Mutating a minibinder against a cyanobacterial phosphopantetheine-containing protein

The target was a phosphopantetheine-containing protein from Cyanophyceae.

Target sequence: MMLSLEQIQQKSHDVVLEVLPNVTSEELEYDTDLFSIGLDSITAMSLVLTLQETFEVAFETSEISFDNFRTLGNIVELIEKKYTGLSQDAESLSAVN

Starting binder sequence: SAERNRRLTEETIEELERTGELAEIEAAAAEEEDPPDAHFAFLRYLFVPVMRRLREERRRAAQ

Computed backbone of the complex, before any changes:
Amino acid sequence: MMLSLEQIQQKSHDVVLEVLPNVTSEELEYDTDLFSIGLDSITAMSLVLTLQETFEVAFETSEISFDNFRTLGNIVELIEKKYTGLSQDAESLSAVN
Amino acid sequence: SAERNRRLTEETIEELERTGELAEIEAAAAEEEDPPDAHFAFLRYLFVPVMRRLREERRRAAQ
């Protein structure tokens, strides 16, 4: 269940490319502004929903913000924070896996 | 999938427009002060109805 940072980075990268199929992996850098390469309100909702499916997390409405989803780096940081909370809870009870 | 999630979002927006609820969401989003966040201000209020419908769809597909 616990994903490494590298796995979170790779899965997030793949989700963005799925949401924006006209974008190549060469165009998608960690700090690329996703709105500059084609993200709009509808595809941003698809991004949020697909991230929830991929990582099996639930975002709170307050987490739905420009800063959290502006770049791939922002997305990875948000997912890491969600998993850090889950990992800490799991370590309190037992091993994650 | 991303494409299914996009279509679900579009369908939800159309339904909210038909019922008049979209105007309420737009008004609430417009009260946010941060114009660079306009897309996510709108998404903040749209998120709940879209999430509810996605969960229902996944539940039916998995069952």
């Amino acid at each position: 269940m616990m994903l490494s940072l590298e796995q979170i980075q790779q899965k997030s990268h793949d989700v963005v490319l799925e949401v924006l199929p006209n974008v190549t992996s060469e165009e998608l850098e960690y700090d690329t502004d996703l709105f500059s390469i084609g993200l709009d309100s509808i595809t941003a909702m698809s991004l949020v929903l697909t991230l929830q499916e991929t990582f099996e997390v639930a975002f709170e409405t307050s987490e739905i913000s420009f800063d959290n989803f502006r770049t791939l780096g922002n997305i990875v940081e948000l997912i890491e924070k969600k998993y850090t909370g889950l990992s800490q809870d799991a370590e309190s009870l037992s091993a994650v896996n | 999938s991303a494409e299914r999630n996009r279509r679900l979002t579009e369908e939800t927006i159309e339904e909210l427009e038909r019922t008049g609820e979209l105007a309420e969401i737009e008004a609430a989003a417009a009260e946010e002060e941060d114009p660079p966040d306009a897309h996510f201000a709108f998404l903040r209020y749209l998120f709940v109805p879209v999430m509810r419908r996605l969960r229902e769809e996944r539940r039916r597909a998995a069952q």

All structures and binding changes described here were computed predictions, not laboratory measurements.

With P36Q in place, the binder was predicted to bind the target better than the starting design did. Pro36, in the binder's third helix, had only grazed target Phe66, whereas glutamine rested against it, probably thanks to its longer reach. This mutant became the running best.

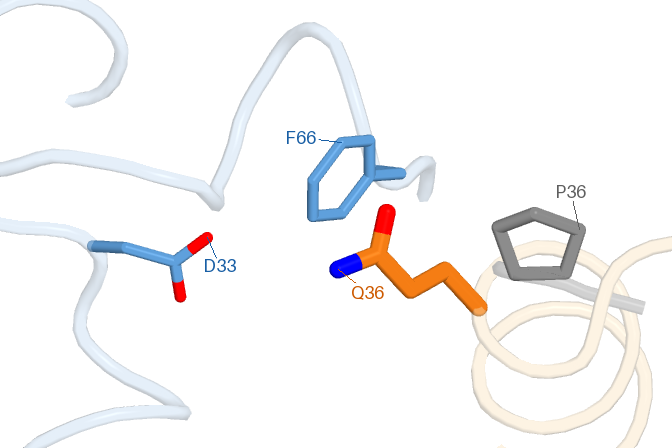
P36Q beside target Asp33 and Phe66, with the old side chain in gray, the new one in orange and target residues in blue. The close-ups each come from a single predicted structure, whose polar contacts are dashed; the description keeps to bonds found in a majority of the models.

A2Y/L43V/V50L left the binder's predicted hold far looser than that of the running best. In the first helix, Tyr2 lost the backbone hydrogen bonds that Ala2 had made to target Glu18 and Ser46. In the third, Val43 traded target Ala44 for Ile64, while Leu50 kept the same partners as valine. The lost bonds were a plausible cause, but no single mutation could be blamed, and none was kept.

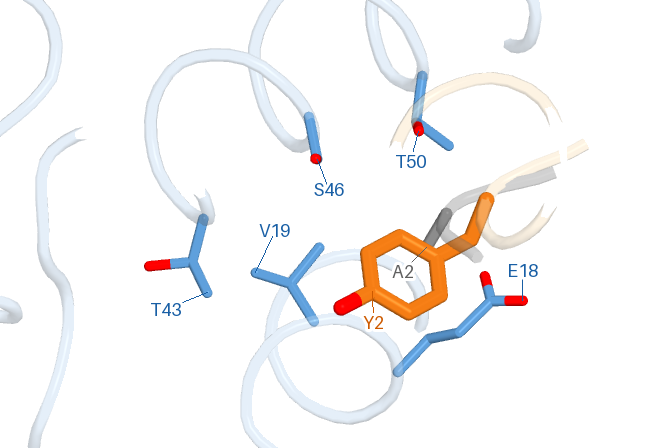
A2Y with target Glu18, Val19, Thr43, Ser46 and Thr50.

Relative to the running best, F47Y made for a roughly equivalent binder in the prediction. This third-helix ring still lay against target Met45, Val48, Thr61 and Ile64, and its new hydroxyl formed hydrogen bonds to target Gln52 and the backbone of Phe59. A hydroxyl must shed water to enter an interface, which may have offset the gain. The running best did not change.

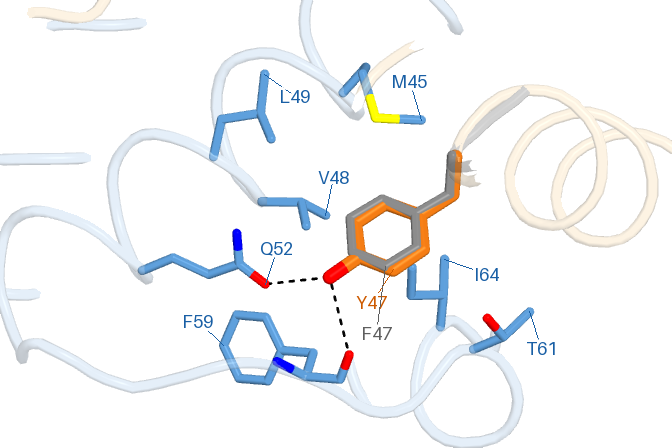
F47Y among target Met45, Val48, Gln52, Phe59, Thr61 and Ile64.

With F42Y/R44L in the third helix, the binder was expected to bind far worse. Tyr42 met target Ser41 just as phenylalanine had. Arg44, however, had touched target Thr61 and Ile64 and hydrogen-bonded to the Ile64 backbone. Leucine, whose side chain cannot donate such a bond, kept only Thr61. Binder Phe40, Leu43 and Leu46 also lost or swapped partners, and the mutant was dropped.

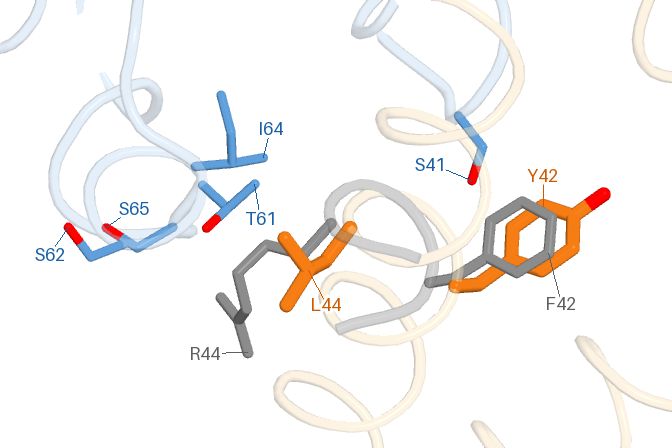
F42Y/R44L with target Ser41, Thr61, Ser62, Ile64 and Ser65.

A2K/F47Y loosened the modelled hold compared with the running best. Tyr47 formed the same hydrogen bonds as before. Lys2 bonded to the backbone of target Glu18 but gave up alanine's contacts with target Val19 and Ser46. Since F47Y alone had been neutral, the lysine was the likelier cause. Neither mutation was retained.

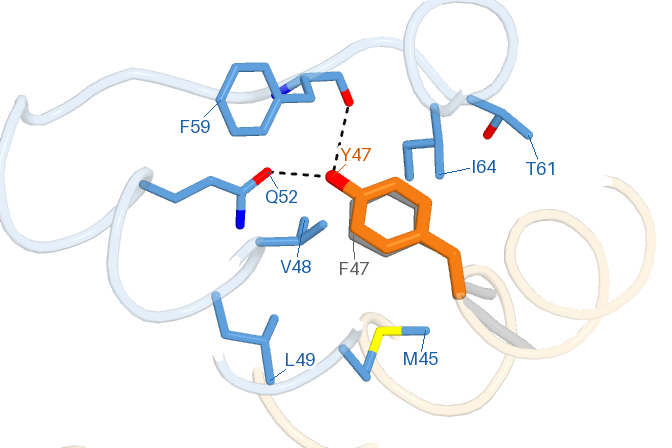
F47Y near target Met45, Gln52, Phe59 and Ile64.

Relative to the running best, R44W gave a far poorer predicted binder and was discarded. Tryptophan touched target Thr61 but lost arginine's contact and hydrogen bond with target Ile64, while binder Phe40 parted from target Phe69. As a lone mutation, it showed that position 44 mattered in itself, and suggested that bulk could not replace a well-placed hydrogen bond donor.

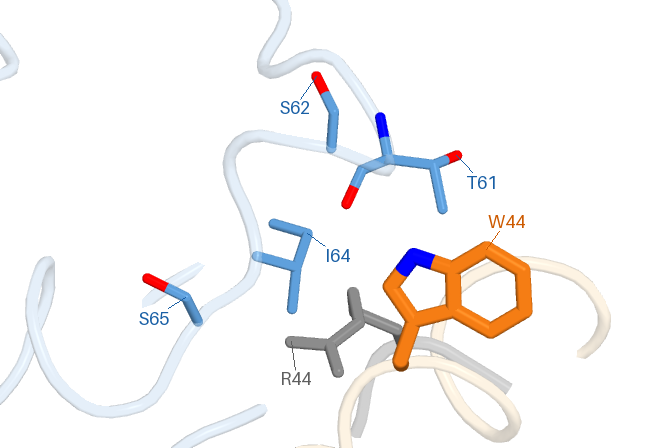
R44W with target Thr61, Ser62, Ile64 and Ser65.

With only A2Y in place, the binder was predicted to bind worse, so the running best stood. Tyr2 still touched target Glu18 and Val19, but its backbone hydrogen bonds to Glu18 and Ser46 were again missing. New links from binder Arg6 to target Ser46 and from binder Met51 to target Gln52 did not compensate. A small residue probably let the start of the helix sit closer to the target.

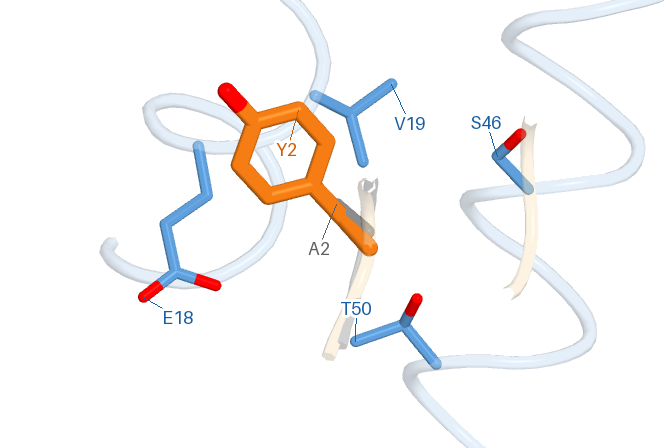
A2Y beside target Glu18, Val19, Ser46 and Thr50.

L8I/R44F left the computed hold looser than the running best's and was set aside. Leu8, in the binder's first helix, had brushed target Leu49, and isoleucine made no lasting contact. Phe44 kept target Thr61 but lost Ile64, consistent with a need for arginine's bond to that backbone.

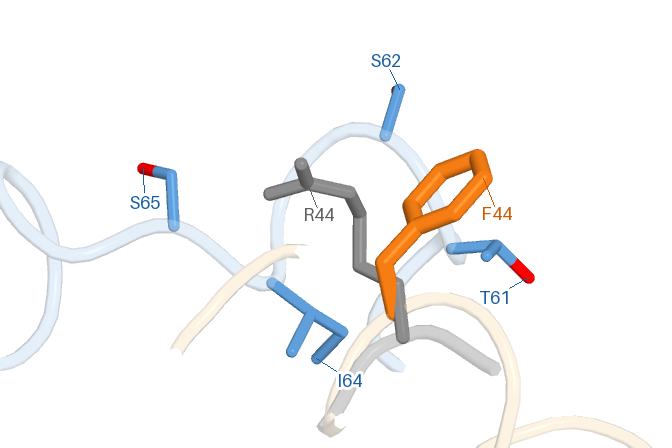
R44F with target Thr61, Ser62, Ile64 and Ser65.

Against the running best, A2E/L43I/V48I made a poorer binder in the model. Glu2 kept the backbone bond to target Ser46 and bonded to it through its side chain too, but lost the bond to target Glu18, whose like charge may have repelled it. Binder Ile43 exchanged target Met45 for Ile64, and Ile48 only skimmed target Thr61, as valine had. The effects could not be separated, and none of the mutations was kept.

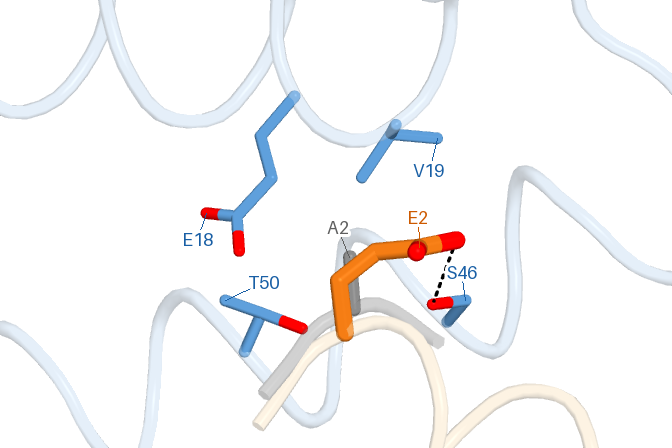
A2E beside target Glu18, Val19, Ser46 and Thr50.

Carrying L8N/R44K, the binder was expected to bind worse, and the mutant was dropped. Asn8 lost leucine's faint touch on target Leu49. Lys44 preserved the positive charge and the contacts with target Thr61 and Ile64, but not the backbone hydrogen bond. Charge alone therefore seemed insufficient, although asparagine, a poor helix former, may have shared the blame.

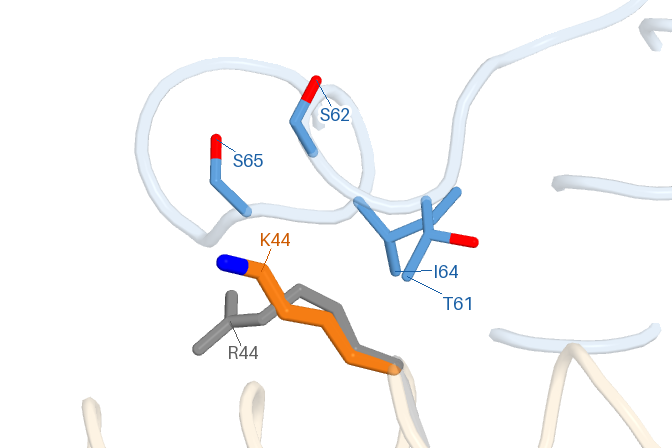
R44K with target Thr61, Ser62, Ile64 and Ser65.

L8F/R58S weakened the predicted hold, leaving the running best unchanged. Binder Leu8 and third-helix Arg58 had made only glancing contact with target Leu49 and Glu53, respectively, and neither replacement touched the target steadily. Binder Ile13 also parted from target Ile42. Lost charge attraction to Glu53 was possible, but these small changes did not clearly explain the result.

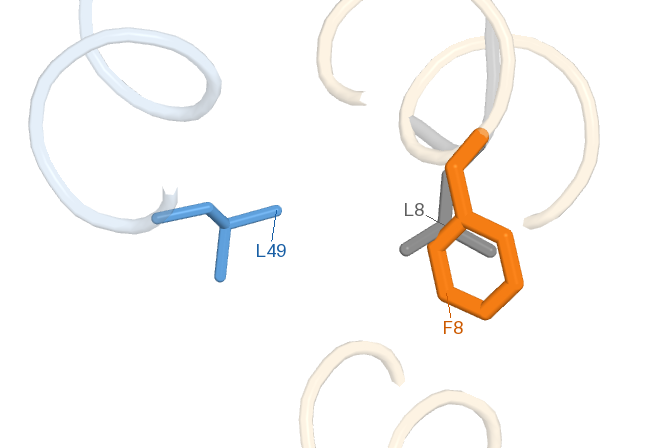
L8F near target Leu49.

Relative to the running best, Q36N/F40Y/L43F produced a poorer predicted binder and was not kept. The shorter Asn36 no longer reached target Phe66. Tyr40 gained a hydrogen bond to target Asp67 but left Phe35, Ile64, Ser65 and Phe69, while binder Phe43 spread onto target Ile64, Ser65 and Phe66. Binder Arg44 lost its bond to Ile64, suggesting that larger neighbours could disturb it indirectly.

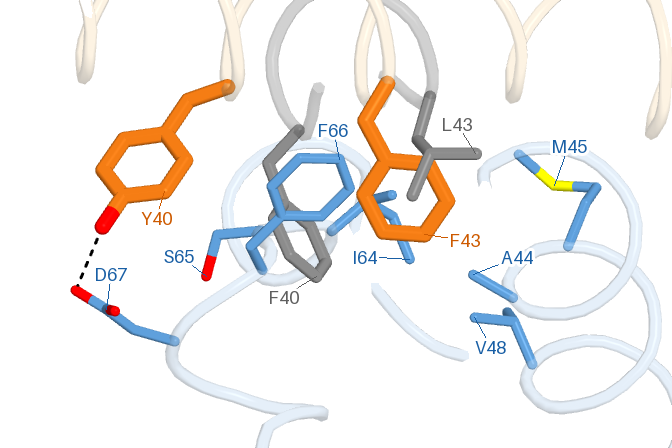
F40Y/L43F among target Ala44, Met45, Ile64, Ser65, Phe66 and Asp67.

With E10Q/I13L/R44L in place, the binder was computed to bind far worse. In the first helix, Gln10 drew back from target Ile42, while Leu13 maintained contact with it. Leu44 again lost target Ile64, and binder Phe40 and Leu43 shed contacts as well. The earlier mutants made R44L the leading suspect, and all three mutations were discarded.

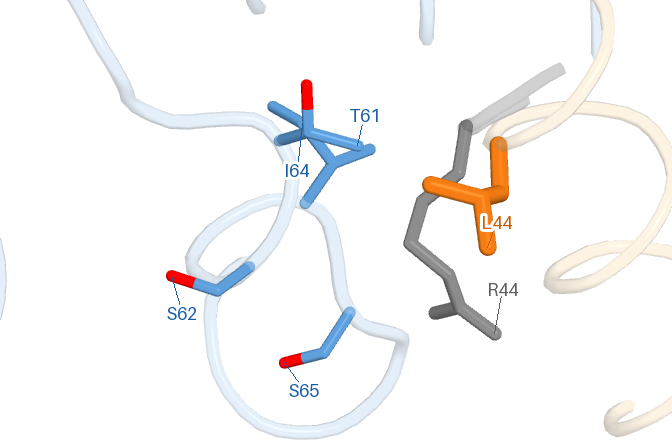
R44L with target Thr61, Ser62, Ile64 and Ser65.

F47I left the modelled hold looser than that of the running best and was rejected. Isoleucine reached target Met45 and Ile64 but not Val48 or Thr61, and binder Val50 lost contact with Met45. Being hydrophobic was apparently not enough, as this patch seemed to need the breadth of an aromatic ring.

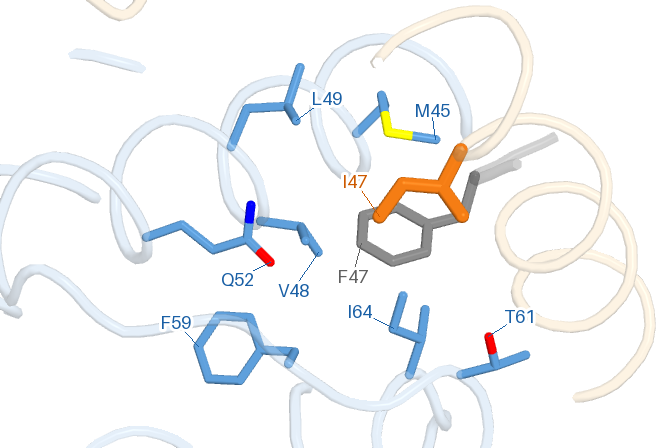
F47I among target Met45, Val48, Thr61 and Ile64.

Relative to the running best, F40G/F47Y made a better predicted binder. Tyr47 again bonded to target Gln52 and the Phe59 backbone. Phe40 had lain against target Phe35, Ile64, Ser65, Phe66 and Phe69, yet glycine scarcely touched that patch, and binder His39 now reached Phe66. Because F47Y alone had been neutral, the gain seemed to require F40G, by itself or in combination. Removing the ring may have let the helix settle, though the contacts did not establish this. Both mutations joined P36Q in the running best.

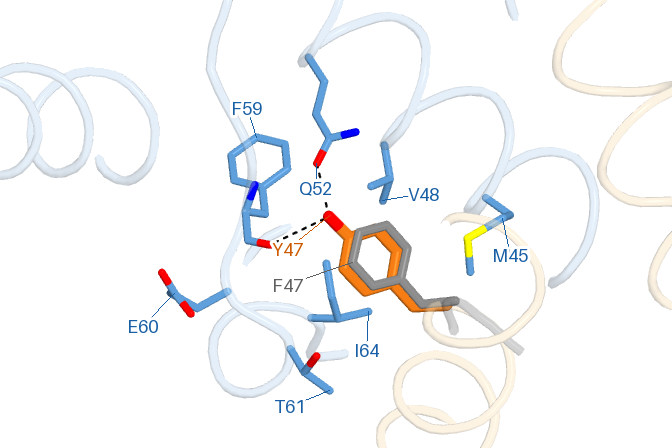
F47Y with target Met45, Val48, Gln52, Phe59, Thr61 and Ile64.

With L46R/R58M in the third helix, the binder was predicted to bind far worse, and the mutant was dropped. Leu46 had rested on target Met45, and Arg58 had grazed target Glu53. The mutant could not be placed reliably on the target, so its contacts were unknown. A charge beside hydrophobic Met45 was one possible cause.

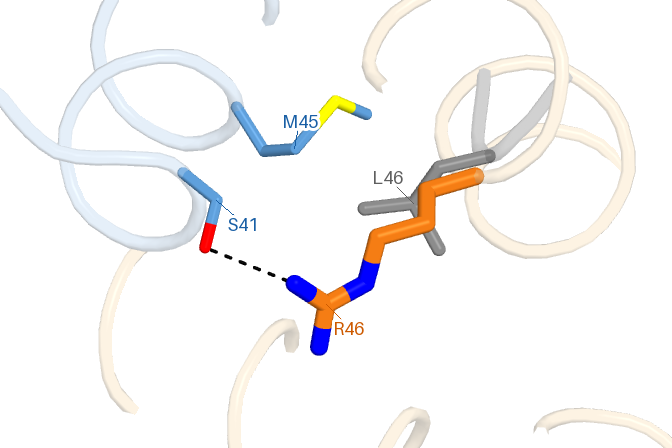
L46R near target Ser41 and Met45.

T9V/I25M/H39L tightened the predicted hold versus the running best. First-helix Val9 kept threonine's contacts with target Ile42 and Met45, and position 25, in the second helix, had no stable target contact before or after. Leu39 gave up histidine's hydrogen bond to target Ser41 but stayed against Phe35 and Phe66, rings that plausibly preferred a nonpolar neighbour. No mutation could be credited alone, and all three were carried forward.

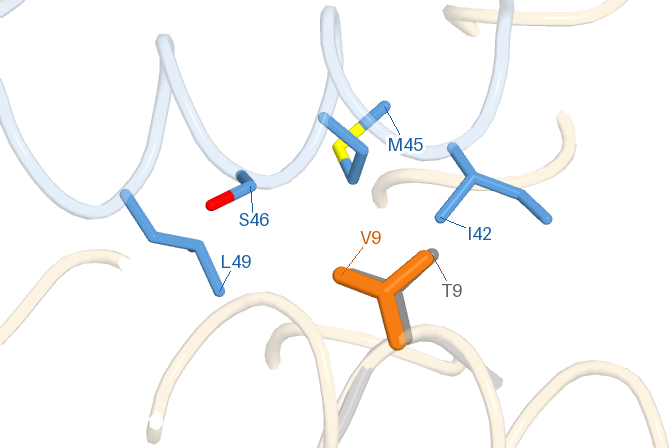
T9V with target Ile42, Met45, Ser46 and Leu49.

Compared with that running best, L46V gave an about equivalent binder in the model and was not adopted. The shorter valine lost target Met45, and binder Ile13 lost target Ile42. Those contacts appeared dispensable, perhaps because other binder residues still covered both side chains.

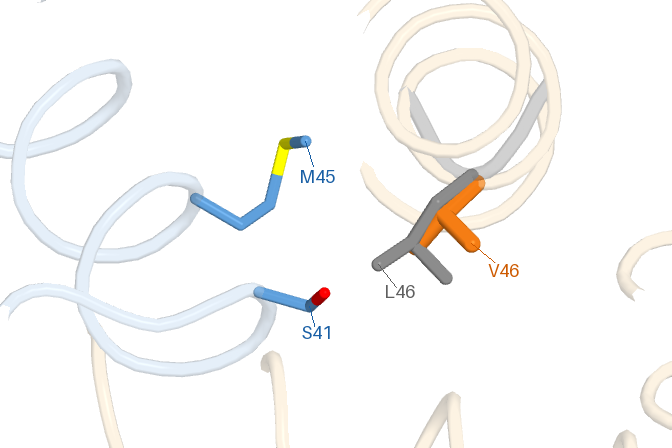
L46V near target Ser41 and Met45.

With the reversion V9T in place, the binder was expected to bind about the same, and Val9 stayed. Threonine, similar in shape, touched the same target Ile42 and Met45, and binder Asn5 regained contact with target Ser46. The earlier gain therefore probably came from H39L or I25M, with H39L the likelier because it sat at the interface.

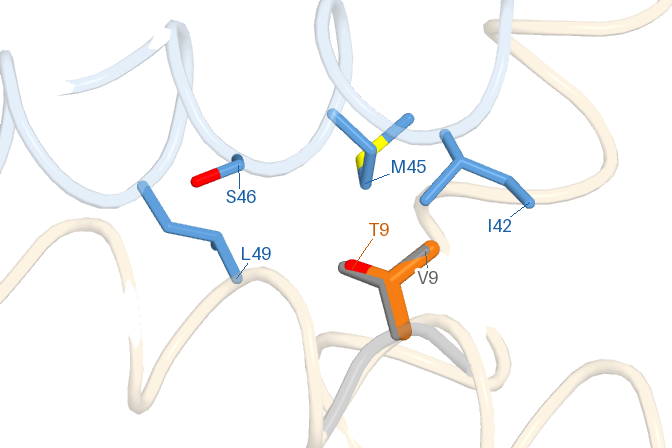
V9T with target Ile42, Met45, Ser46 and Leu49.

The best design overall carried T9V/I25M/P36Q/H39L/F40G/F47Y. It was predicted to bind far better than the starting design, with a confidently modelled interface.

Final binder sequence: SAERNRRLVEETIEELERTGELAEMEAAAAEEEDPQDALGAFLRYLYVPVMRRLREERRRAAQ

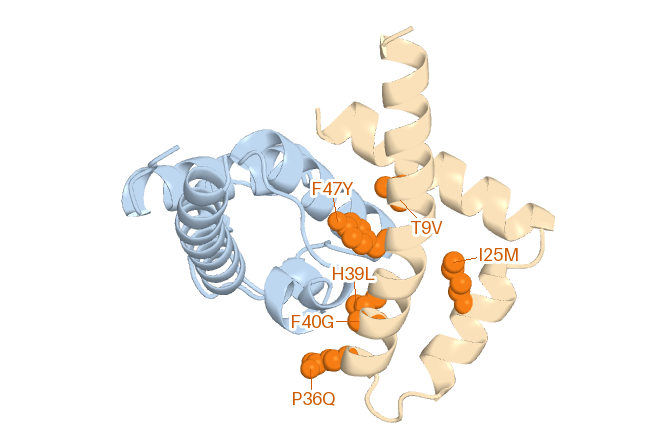
The final complex, with the target in pale blue, the binder in pale orange and side chains that differ from the start as orange spheres.

The predictions favored a binder whose third helix covered the target's hydrophobic surface while hydrogen-bonding to its exposed backbone. Arginine at binder position 44, bonded to target Ile64, was the clearest preference: every mutant that replaced it fared worse, even with lysine. Position 47 called for an aromatic ring against target Met45, Val48, Thr61 and Ile64, with tyrosine matching phenylalanine alone and coming out ahead when paired with Gly40. Near target Phe66, binder Gln36 helped by itself, and nonpolar Leu39 probably contributed. Binder Leu43 and Val50 covered target Met45, though neither was tested alone.

In the binder's first helix, the predictions favored a small Ala2 with its backbone bonded to target Glu18 and Ser46, and accepted either valine or threonine at position 9. Binder Asn5, never mutated, supplied hydrogen bonds to target Thr50 and Glu53. The changes to avoid were bulky or charged residues at position 2, loss of Arg44 and loss of the ring at position 47. Less certainly, since they were only tried in combination, the predictions also disfavored a charge at position 46 and replacement of binder Leu8, Leu43 or Arg58.